Fitting a nanobody to a helical face of a TFIIB cyclin-like domain

A surface that mixes greasy side chains with charged and polar ones poses an awkward problem: a binder must cover the former without stripping water from the latter and leaving them unpartnered. The site here, on a transcription factor TFIIB cyclin-like domain-containing protein from a Nitrosopumilales archaeon, was such a surface. All structures and binding changes described here were predicted by computation, and none was observed in an experiment.

Target sequence: MVIELDIRIPTVDPIKCIARIANQINLNQKIKQKAIKIMNAAIKSALSAGKSPMGLAASTLYLSCLINGCNNMGQTVFAQTAGVTEVTIRNICKNLRNHLDLS

Starting nanobody: QVQLVESGGGLVQAGGSLTLSCVASGRDFSLDAMGWFRQAPGKEREFVAAISRSGGSTNYADSVKGRFTISRDDAKNTVYLQMNSLKPEETAVYYCAAGLGDTIGPNPDEYDYWGQGTQVTVSS

The two are predicted to dock like this:
Amino acid sequence: MVIELDIRIPTVDPIKCIARIANQINLNQKIKQKAIKIMNAAIKSALSAGKSPMGLAASTLYLSCLINGCNNMGQTVFAQTAGVTEVTIRNICKNLRNHLDLS
Amino acid sequence: QVQLVESGGGLVQAGGSLTLSCVASGRDFSLDAMGWFRQAPGKEREFVAAISRSGGSTNYADSVKGRFTISRDDAKNTVYLQMNSLKPEETAVYYCAAGLGDTIGPNPDEYDYWGQGTQVTVSS
């Protein structure tokens, strides 16, 4: 039990993770804004629970790129930048696509 | 429901040709890469070919390069495999698969959806 010392790492905000990844690989504002919209929908629909914030961020950015046509950005780039696996990205994207309207 | 349905299989003599089709339904597959795998009795599923969501990238198993051509028609949600100069060892059930956008590699675990398969039999 943690009594009065909070020794845990601060909770990472998935929206801030989107900005960090997008800036690191120089994604434009259109891509970033669409990813934030997808992330907010995921949070509102309770699809974010139990998922890595960096994994969610990478996945929403990758989906945004697919939708907006940045065809030369693959799963590997987002996985490496976010420090997650391609499997994580594929699983999160599959879940988001099955439950959200991404248009 | 996401469904992939293969067709065009059958019996053909060695040296002959077949065109396989895979029709996708249940969602817009414009964000998906599409692939073909095959499985002979008692063997593991083997990569044949894949095409990226835009059609700009393709990947072929070495054993089929120059003889097989993968293509897609997104207006019809259909992917095709043109198979020429068929050999008896290519007798197998052929499966259509779908993965996320840039999934054109040979590892079947990277593909999320699979069809039921269509039998191709190449006789001597």
């Amino acid at each position: 039990m943690v009594i009065e010392l909070d020794i845990r790492i601060p909770t990472v905000d998935p929206i801030k993770c989107i900005a960090r990844i997008a800036n690191q690989i120089n994604l434009n504002q259109k891509i970033k804004q669409k990813a934030i919209k997808i992330m907010n929908a995921a949070i509102k629909s309770a699809l974010s629970a139990g998922k890595s914030p960096m994994g969610l961020a990478a996945s929403t950015l990758y989906l945004s790129c697919l939708i907006n046509g940045c065809n030369n950005m693959g799963q590997t780039v987002f996985a490496q930048t976010a420090g997650v696996t391609e499997v994580t990205i594929r699983n999160i994207c599959k879940n988001l696509r099955n439950h959200l309207d991404l248009s | 429901q996401v469904q992939l349905v293969e067709s065009g299989g059958g019996l053909v003599q060695a040296g002959g040709s077949l065109t396989l089709s895979c029709v996708a339904s249940g969602r817009d597959f414009s964000l998906d890469a599409m692939g073909w795998f095959r499985q002979a009795p008692g063997k593991e599923r083997e990569f044949v070919a894949a095409i990226s969501r835009s059609g700009g990238s393709t990947n072929y198993a070495d054993s089929v390069k120059g003889r097989f051509t993968i293509s897609r028609d997104d207006a019809k949600n259909t992917v095709y495999l043109q198979m020429n100069s068929l050999k008896p060892e290519e007798t197998a059930v052929y499966y259509c698969a779908a993965g996320l956008g840039d999934t054109i590699g040979p590892n079947p675990d990277e593909y999320d959806y699979w069809g039921q398969g269509t039998q191709v039999t190449v006789s001597s």

Residues are numbered sequentially along each chain, without an antibody numbering scheme. At the start, the binder's CDR1 lay against target Leu66, Ile67 and Arg97, its CDR2 met Leu66 and Asn71, and its CDR3 stretched from Tyr62 to Lys94 and Asn98. Each design was made from, and compared with, the best one so far, called the reference. All mutations were in the binder.

The first design, D28S in CDR1, ranked better and became the reference. Aspartate and serine both only grazed target Arg97, so local contacts did not explain the gain. The visible changes were in CDR3, where Leu100 left target Leu66 and picked up Gln75 and Arg90, and the Gly101 backbone formed a hydrogen bond to target Tyr62.

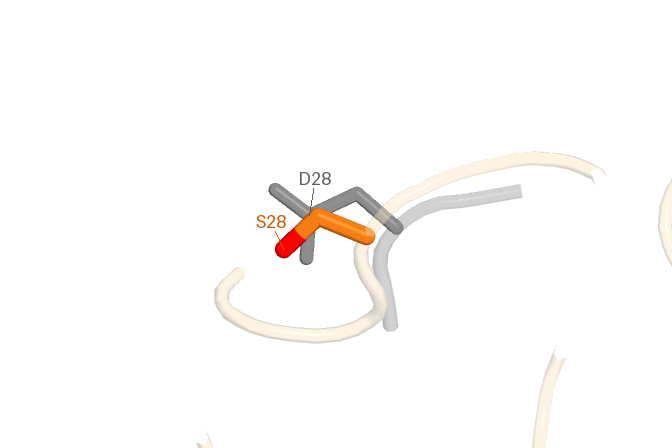
D28S, with the old side chain gray and the new one orange; target residues, blue in the close-ups, are too distant to appear here. Each close-up shows one of several predicted models, with close polar atoms joined by dashes; some don't hold up in repeat predictions, and the text doesn't count them.

With R53F in CDR2, predicted affinity increased, and the mutation was kept. Arginine had rested on target Leu66, while phenylalanine lay against both Leu66 and Asn71. An uncharged ring is plausibly a better cover for an exposed leucine than a flexible, charged chain. Elsewhere, binder Glu110 came near the similarly charged target Glu86.

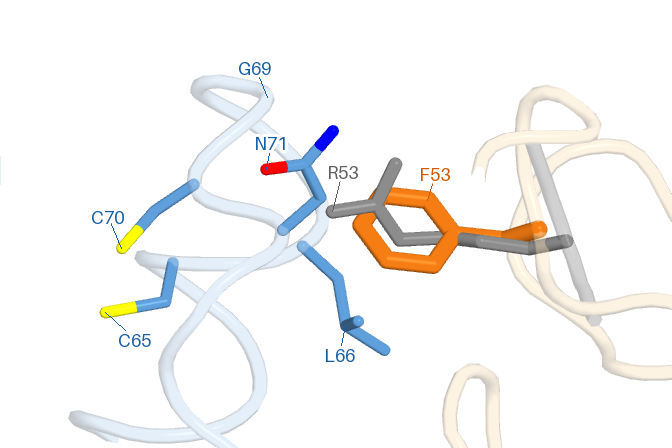
R53F with target Cys65, Leu66, Gly69, Cys70 and Asn71.

L31I in CDR1 was predicted to be tolerated, with no real change in rank, so Leu31 stayed. Isoleucine kept the hydrophobic contacts with target Leu66 and Ile67 and added Arg97, while binder Phe53 reached target Gly69. Either branching pattern seemed to suit this patch.

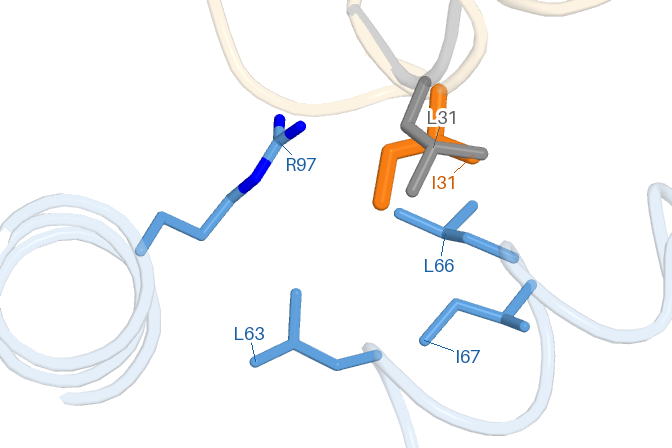
L31I with target Leu63, Leu66, Ile67 and Arg97.

L100Y in CDR3 ranked far worse and was dropped. Leucine had nestled against target Tyr62, Gln75, Arg90 and Cys93, whereas tyrosine lay on Cys93, Lys94 and Arg97. Binder Gly101 and Asp102 lost hold of Tyr62, and Phe53 left Asn71. New salt bridges, from binder Glu110 to Arg90 and Asp112 to Lys94, did not compensate. The ring was probably too bulky for the leucine's place and displaced the loop.

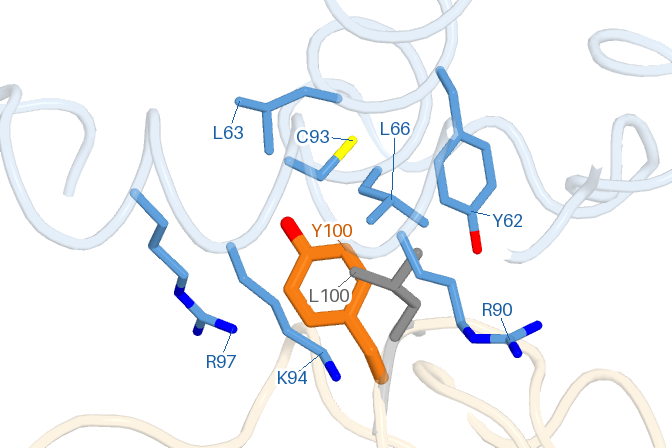
L100Y with target Tyr62, Leu66, Arg90, Cys93, Lys94 and Arg97.

E110Y, also in CDR3, came out behind in the prediction and was not kept. Tyrosine lay against target Arg90 as glutamate had, and removed the like-charge pairing with Glu86, but binder Leu100 lost contact with Gln75. Perhaps a negative charge near Arg90 was worth more than the repulsion cost.

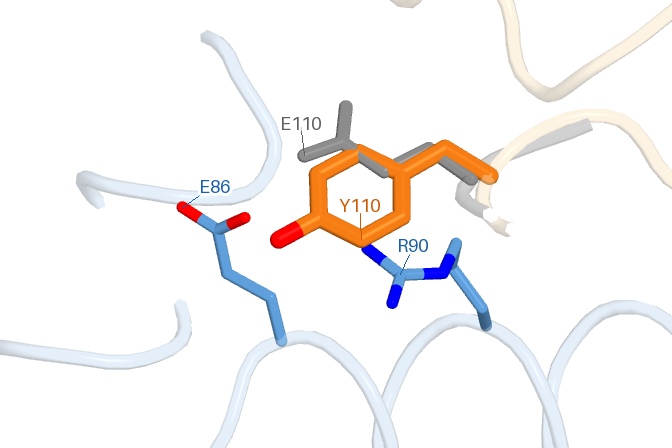
E110Y with target Glu86 and Arg90.

G101W was predicted to be severely damaging and was discarded. Glycine had hydrogen-bonded to target Tyr62 through its backbone, but with tryptophan the model could not place the binder reliably. This part of CDR3 may lack room for a large side chain, or may need glycine's backbone freedom.

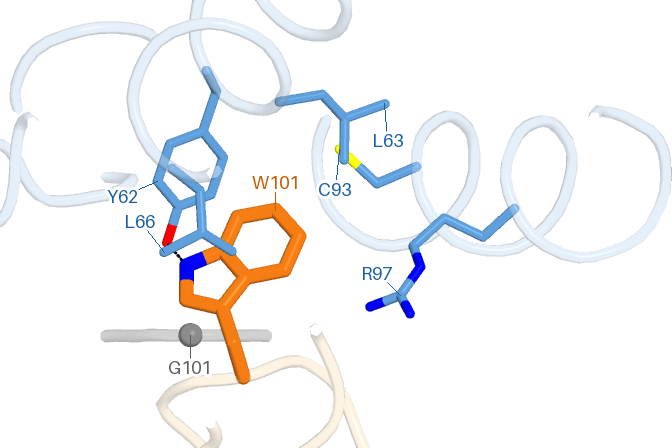
G101W with target Tyr62, Leu63, Leu66, Cys93 and Arg97.

A33S in CDR1 came out ahead in the prediction and was carried forward. Neither residue touched the target consistently, so any effect was presumably indirect. Binder Leu31 gained target Arg97, and Leu100 regained Leu66 and exchanged its packing on Gln75 for a backbone hydrogen bond. Meanwhile, binder Gly101 and Asp102 lost their contacts with Tyr62.

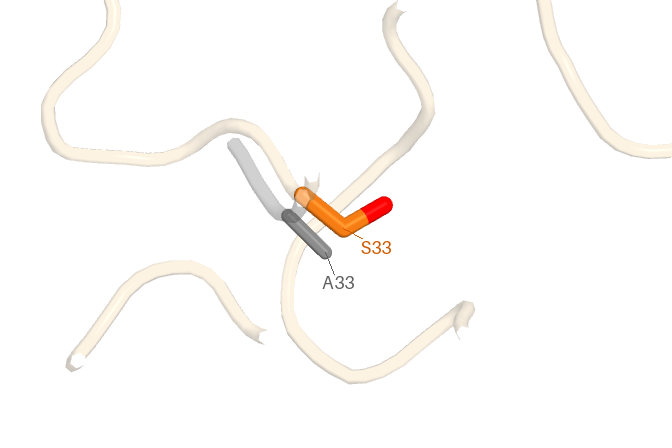
A33S, with no target residue near enough to draw.

Predicted affinity decreased sharply with D32N in CDR1, so Asp32 was retained. Its salt bridge with target Arg97 became a neutral hydrogen bond, and binder Leu31 and Arg27 no longer lay close to that arginine. A new backbone hydrogen bond from binder Gln1 to target Asn98 was no substitute. Because asparagine has nearly the shape of aspartate, the comparison pointed to the charge itself as important.

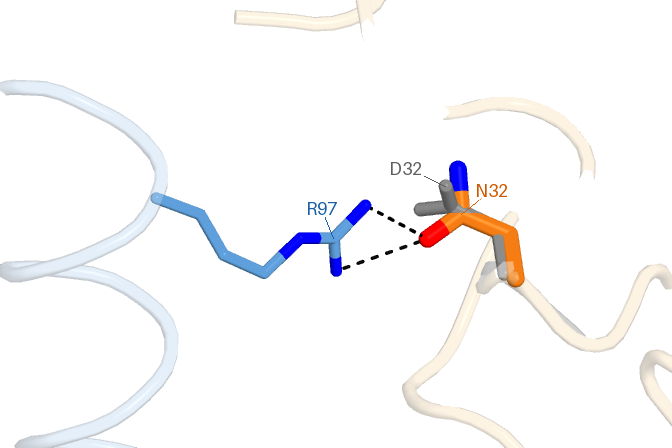
D32N with target Arg97.

Y113K in CDR3 ranked worse and was set aside. Tyrosine had hydrogen-bonded to target Asn98, while lysine found no lasting partner. A positive charge was probably also ill suited to the neighborhood of target Lys94.

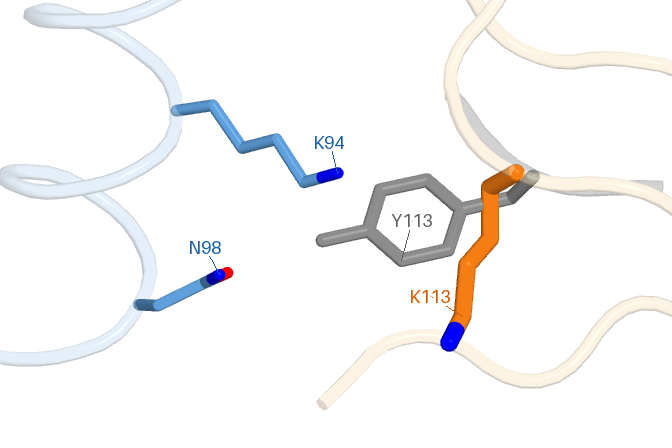
Y113K with target Lys94 and Asn98.

The next design combined F53Y, S54N and L100I, and it ranked better, becoming the reference. Tyr53 covered target Leu66 as phenylalanine had, and position 54 had no stable contact before or after. Ile100 kept leucine's packing on target Tyr62, Leu66, Arg90 and Arg97 and its backbone hydrogen bond to Gln75, while giving up Cys93 and adding a backbone bond to Tyr62. Since the mutations arrived together, none could be credited individually.

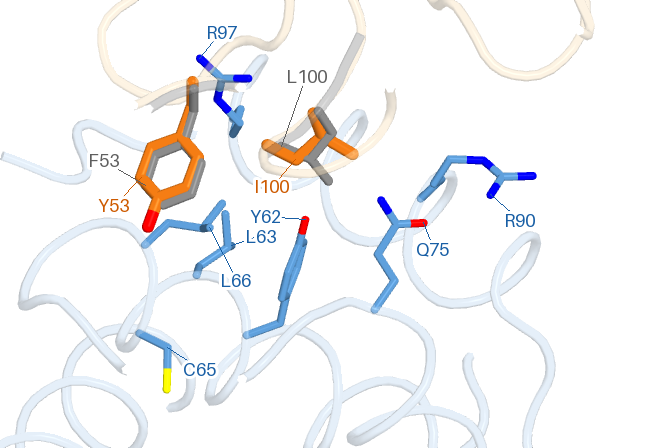
L100I and F53Y with target Tyr62, Cys65, Leu66, Gln75, Arg90 and Arg97.

D102M in CDR3 came out far behind in the prediction and was rejected. In the reference, Asp102 rested on target Gly74 and hydrogen-bonded to Tyr62 and to both the side chain and backbone of Gln75. Methionine lay on Asn72 and Gly74, keeping only its backbone bond to Tyr62, and binder Ile100 lost its backbone bonds too. The short carboxylate apparently held together a polar network that a greasy side chain could not sustain.

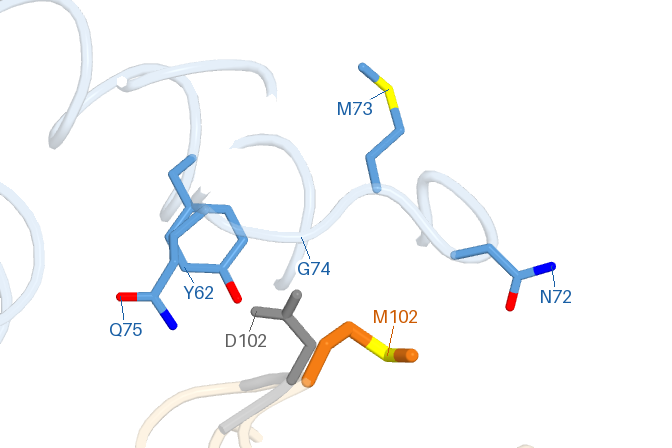
D102M with target Tyr62, Asn72, Met73, Gly74 and Gln75.

For D112Y in CDR3, predicted affinity decreased, and the reference stood. Both side chains lay against target Lys94, so the contacts offered no clear explanation. Losing a negative charge beside a lysine may have mattered even without a salt bridge.

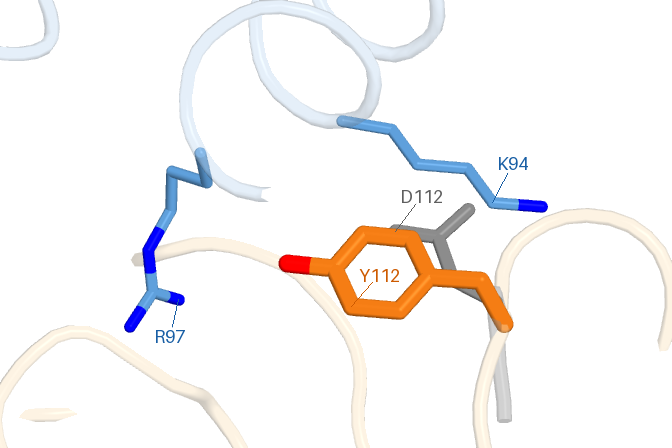
D112Y with target Lys94 and Arg97.

Changing CDR1 with R27N, L31G and D32K together was predicted to be highly damaging, and none was kept. No dependable binding arrangement emerged. The mutations removed the arginine that had bonded to target Asn98, took away the leucine covering Leu66 and Ile67, and reversed the charge facing Arg97. That reversal was a natural suspect after D32N, but this design could not separate the causes.

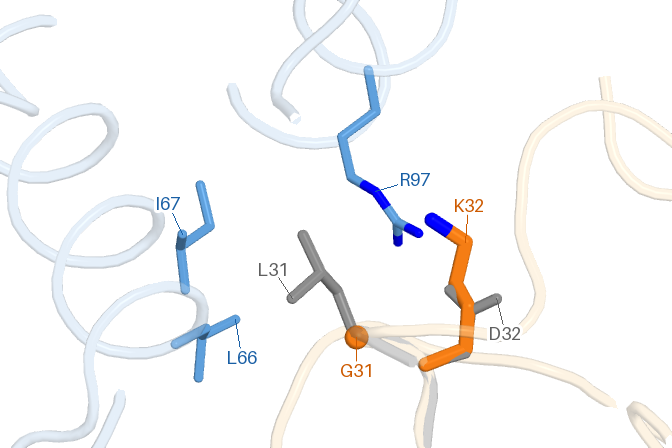
L31G and D32K laid onto the earlier design's pose, with target Leu66, Ile67 and Arg97.

Y53I ranked worse, leaving tyrosine in place. Isoleucine still touched target Leu66, but binder Ile100 shifted from Arg90 and Arg97 to Cys93. Together with R53F, this suggested that position 53 benefits from a broad aromatic face, and that hydrophobicity alone is not enough.

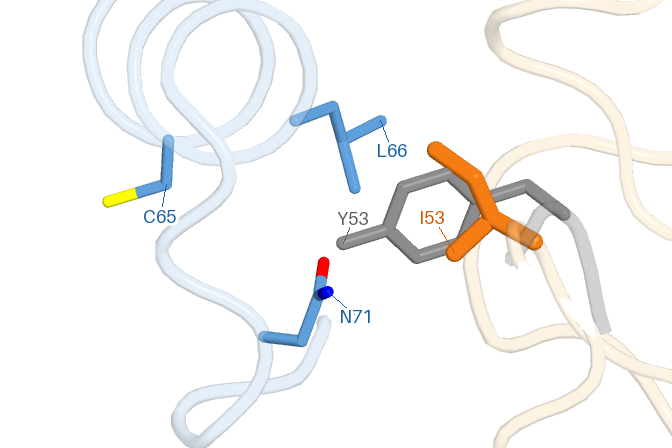
Y53I with target Cys65, Leu66 and Asn71.

D102Y ranked far worse and was abandoned. Tyrosine kept the backbone bond to target Tyr62, spread over Leu66, Asn72, Met73 and Gly74, and hydrogen-bonded to the backbones of Cys70 and Asn72. However, aspartate's side-chain bonds to Tyr62 and Gln75 vanished, as did binder Ile100's backbone bonds and its contact with Arg90. As with methionine, touching new surface did not appear to replace the original network.

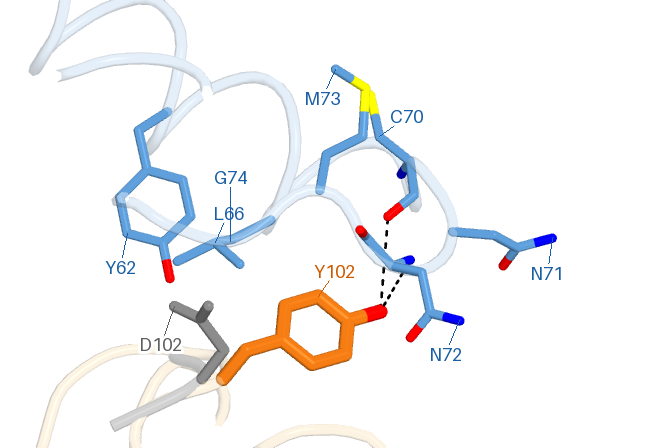
D102Y with target Tyr62, Leu66, Cys70, Asn72, Met73 and Gly74.

R27Y in CDR1 was predicted to be damaging and was not adopted. Arginine had sat near the like charge of target Arg97 but also hydrogen-bonded to Asn98, whereas tyrosine merely brushed Arg97. The lost bond seemed to outweigh any relief from repulsion.

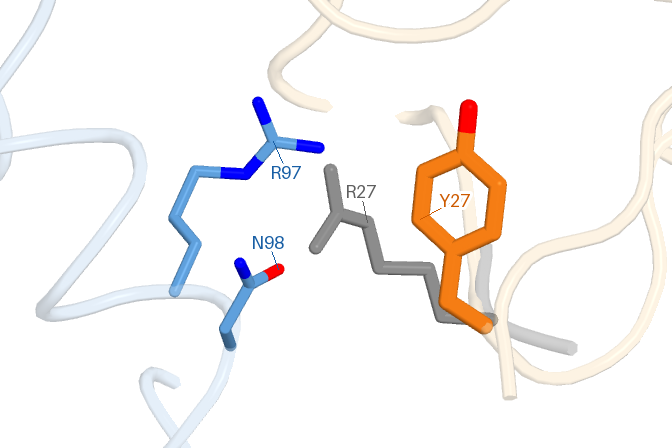
R27Y with target Arg97 and Asn98.

T103P in CDR3 came out behind in the prediction, so threonine remained. Its hydrogen bond to target Gln75 became simple packing, binder Asp102 lost a bond to Gln75, and Ile100 let go of Tyr62. Proline has neither a hydroxyl nor a backbone NH, and its rigidity may have disturbed its neighbors.

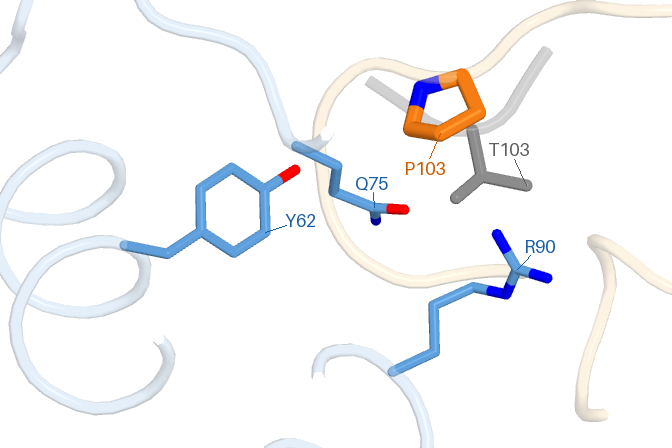
T103P with target Tyr62, Gln75 and Arg90.

I100P caused a large decrease in predicted affinity and was discarded. Proline touched target Tyr62, Gln75 and Arg90, but lacked isoleucine's backbone hydrogen bonds and its reach to Leu66 and Arg97. Binder Gly101 gained a backbone bond to Tyr62, and Asp102 packed against Tyr62 and Gln75, without rescuing the design. Proline's constrained backbone was a likely cause.

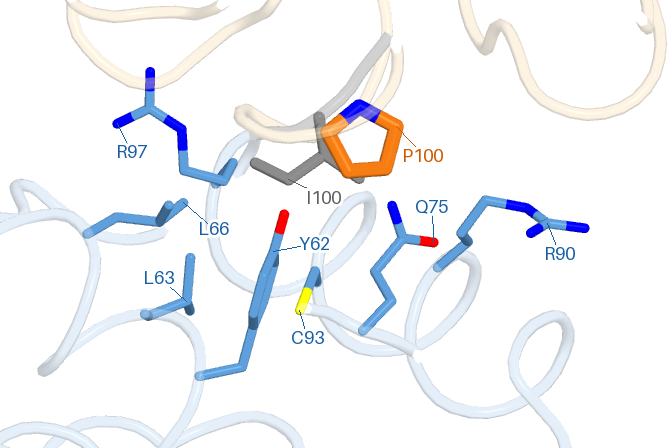
I100P with target Tyr62, Leu66, Gln75, Arg90 and Arg97.

I100V ranked about level with the reference, which kept its isoleucine. Valine lost the packing on target Leu66, Arg90 and Arg97, yet still lay against Tyr62 and preserved the backbone bonds to Tyr62 and Gln75. Set beside proline, this suggested that backbone geometry mattered more here than side-chain reach.

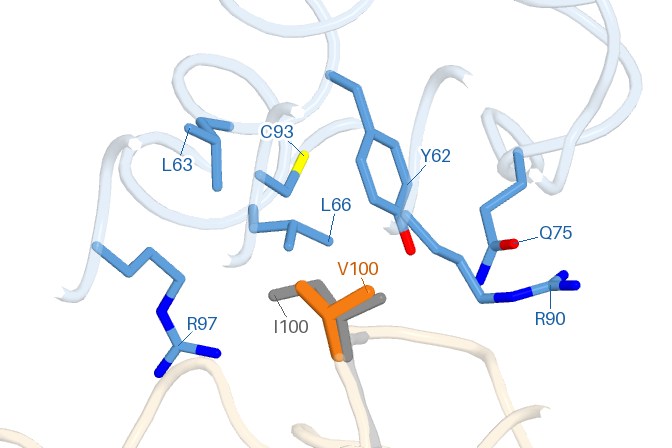
I100V with target Tyr62, Leu66, Gln75, Arg90 and Arg97.

The best design overall was therefore the one formed by adding F53Y, S54N and L100I. Relative to the start it carried D28S, A33S, R53Y, S54N and L100I. It ranked far better than the starting nanobody, and its interface was predicted with confidence.

Final nanobody: QVQLVESGGGLVQAGGSLTLSCVASGRSFSLDSMGWFRQAPGKEREFVAAISYNGGSTNYADSVKGRFTISRDDAKNTVYLQMNSLKPEETAVYYCAAGIGDTIGPNPDEYDYWGQGTQVTVSS

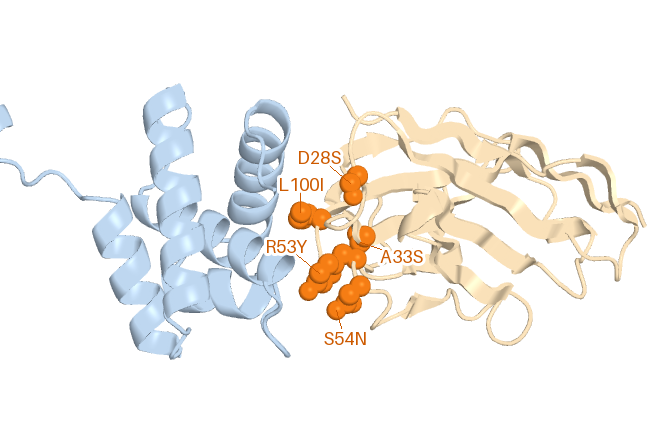
The final complex, with the target pale blue, the binder pale orange and side chains that differ from the start shown as orange spheres.

Against this target, the predictions favor a binder with a negative charge at position 32 to pair with target Arg97, an aliphatic residue at 31 over Leu66 and Ile67, and an aromatic ring at 53 on Leu66. In CDR3, they favor a modest aliphatic side chain such as isoleucine or valine at 100, followed by Gly101, Asp102 and Thr103, so that backbone and short polar groups can hydrogen-bond to target Tyr62 and Gln75. Around the edge, they favor keeping binder Arg27 and Tyr113 as partners for target Asn98, and the acidic Glu110 and Asp112 beside Arg90 and Lys94. The serines at 28 and 33 helped in the prediction without a clear contact to account for it. The changes to avoid are bulky side chains at 100 to 102, proline at 100 or 103, and loss of the carboxylate at 32 or 102, even when the replacement makes new contacts.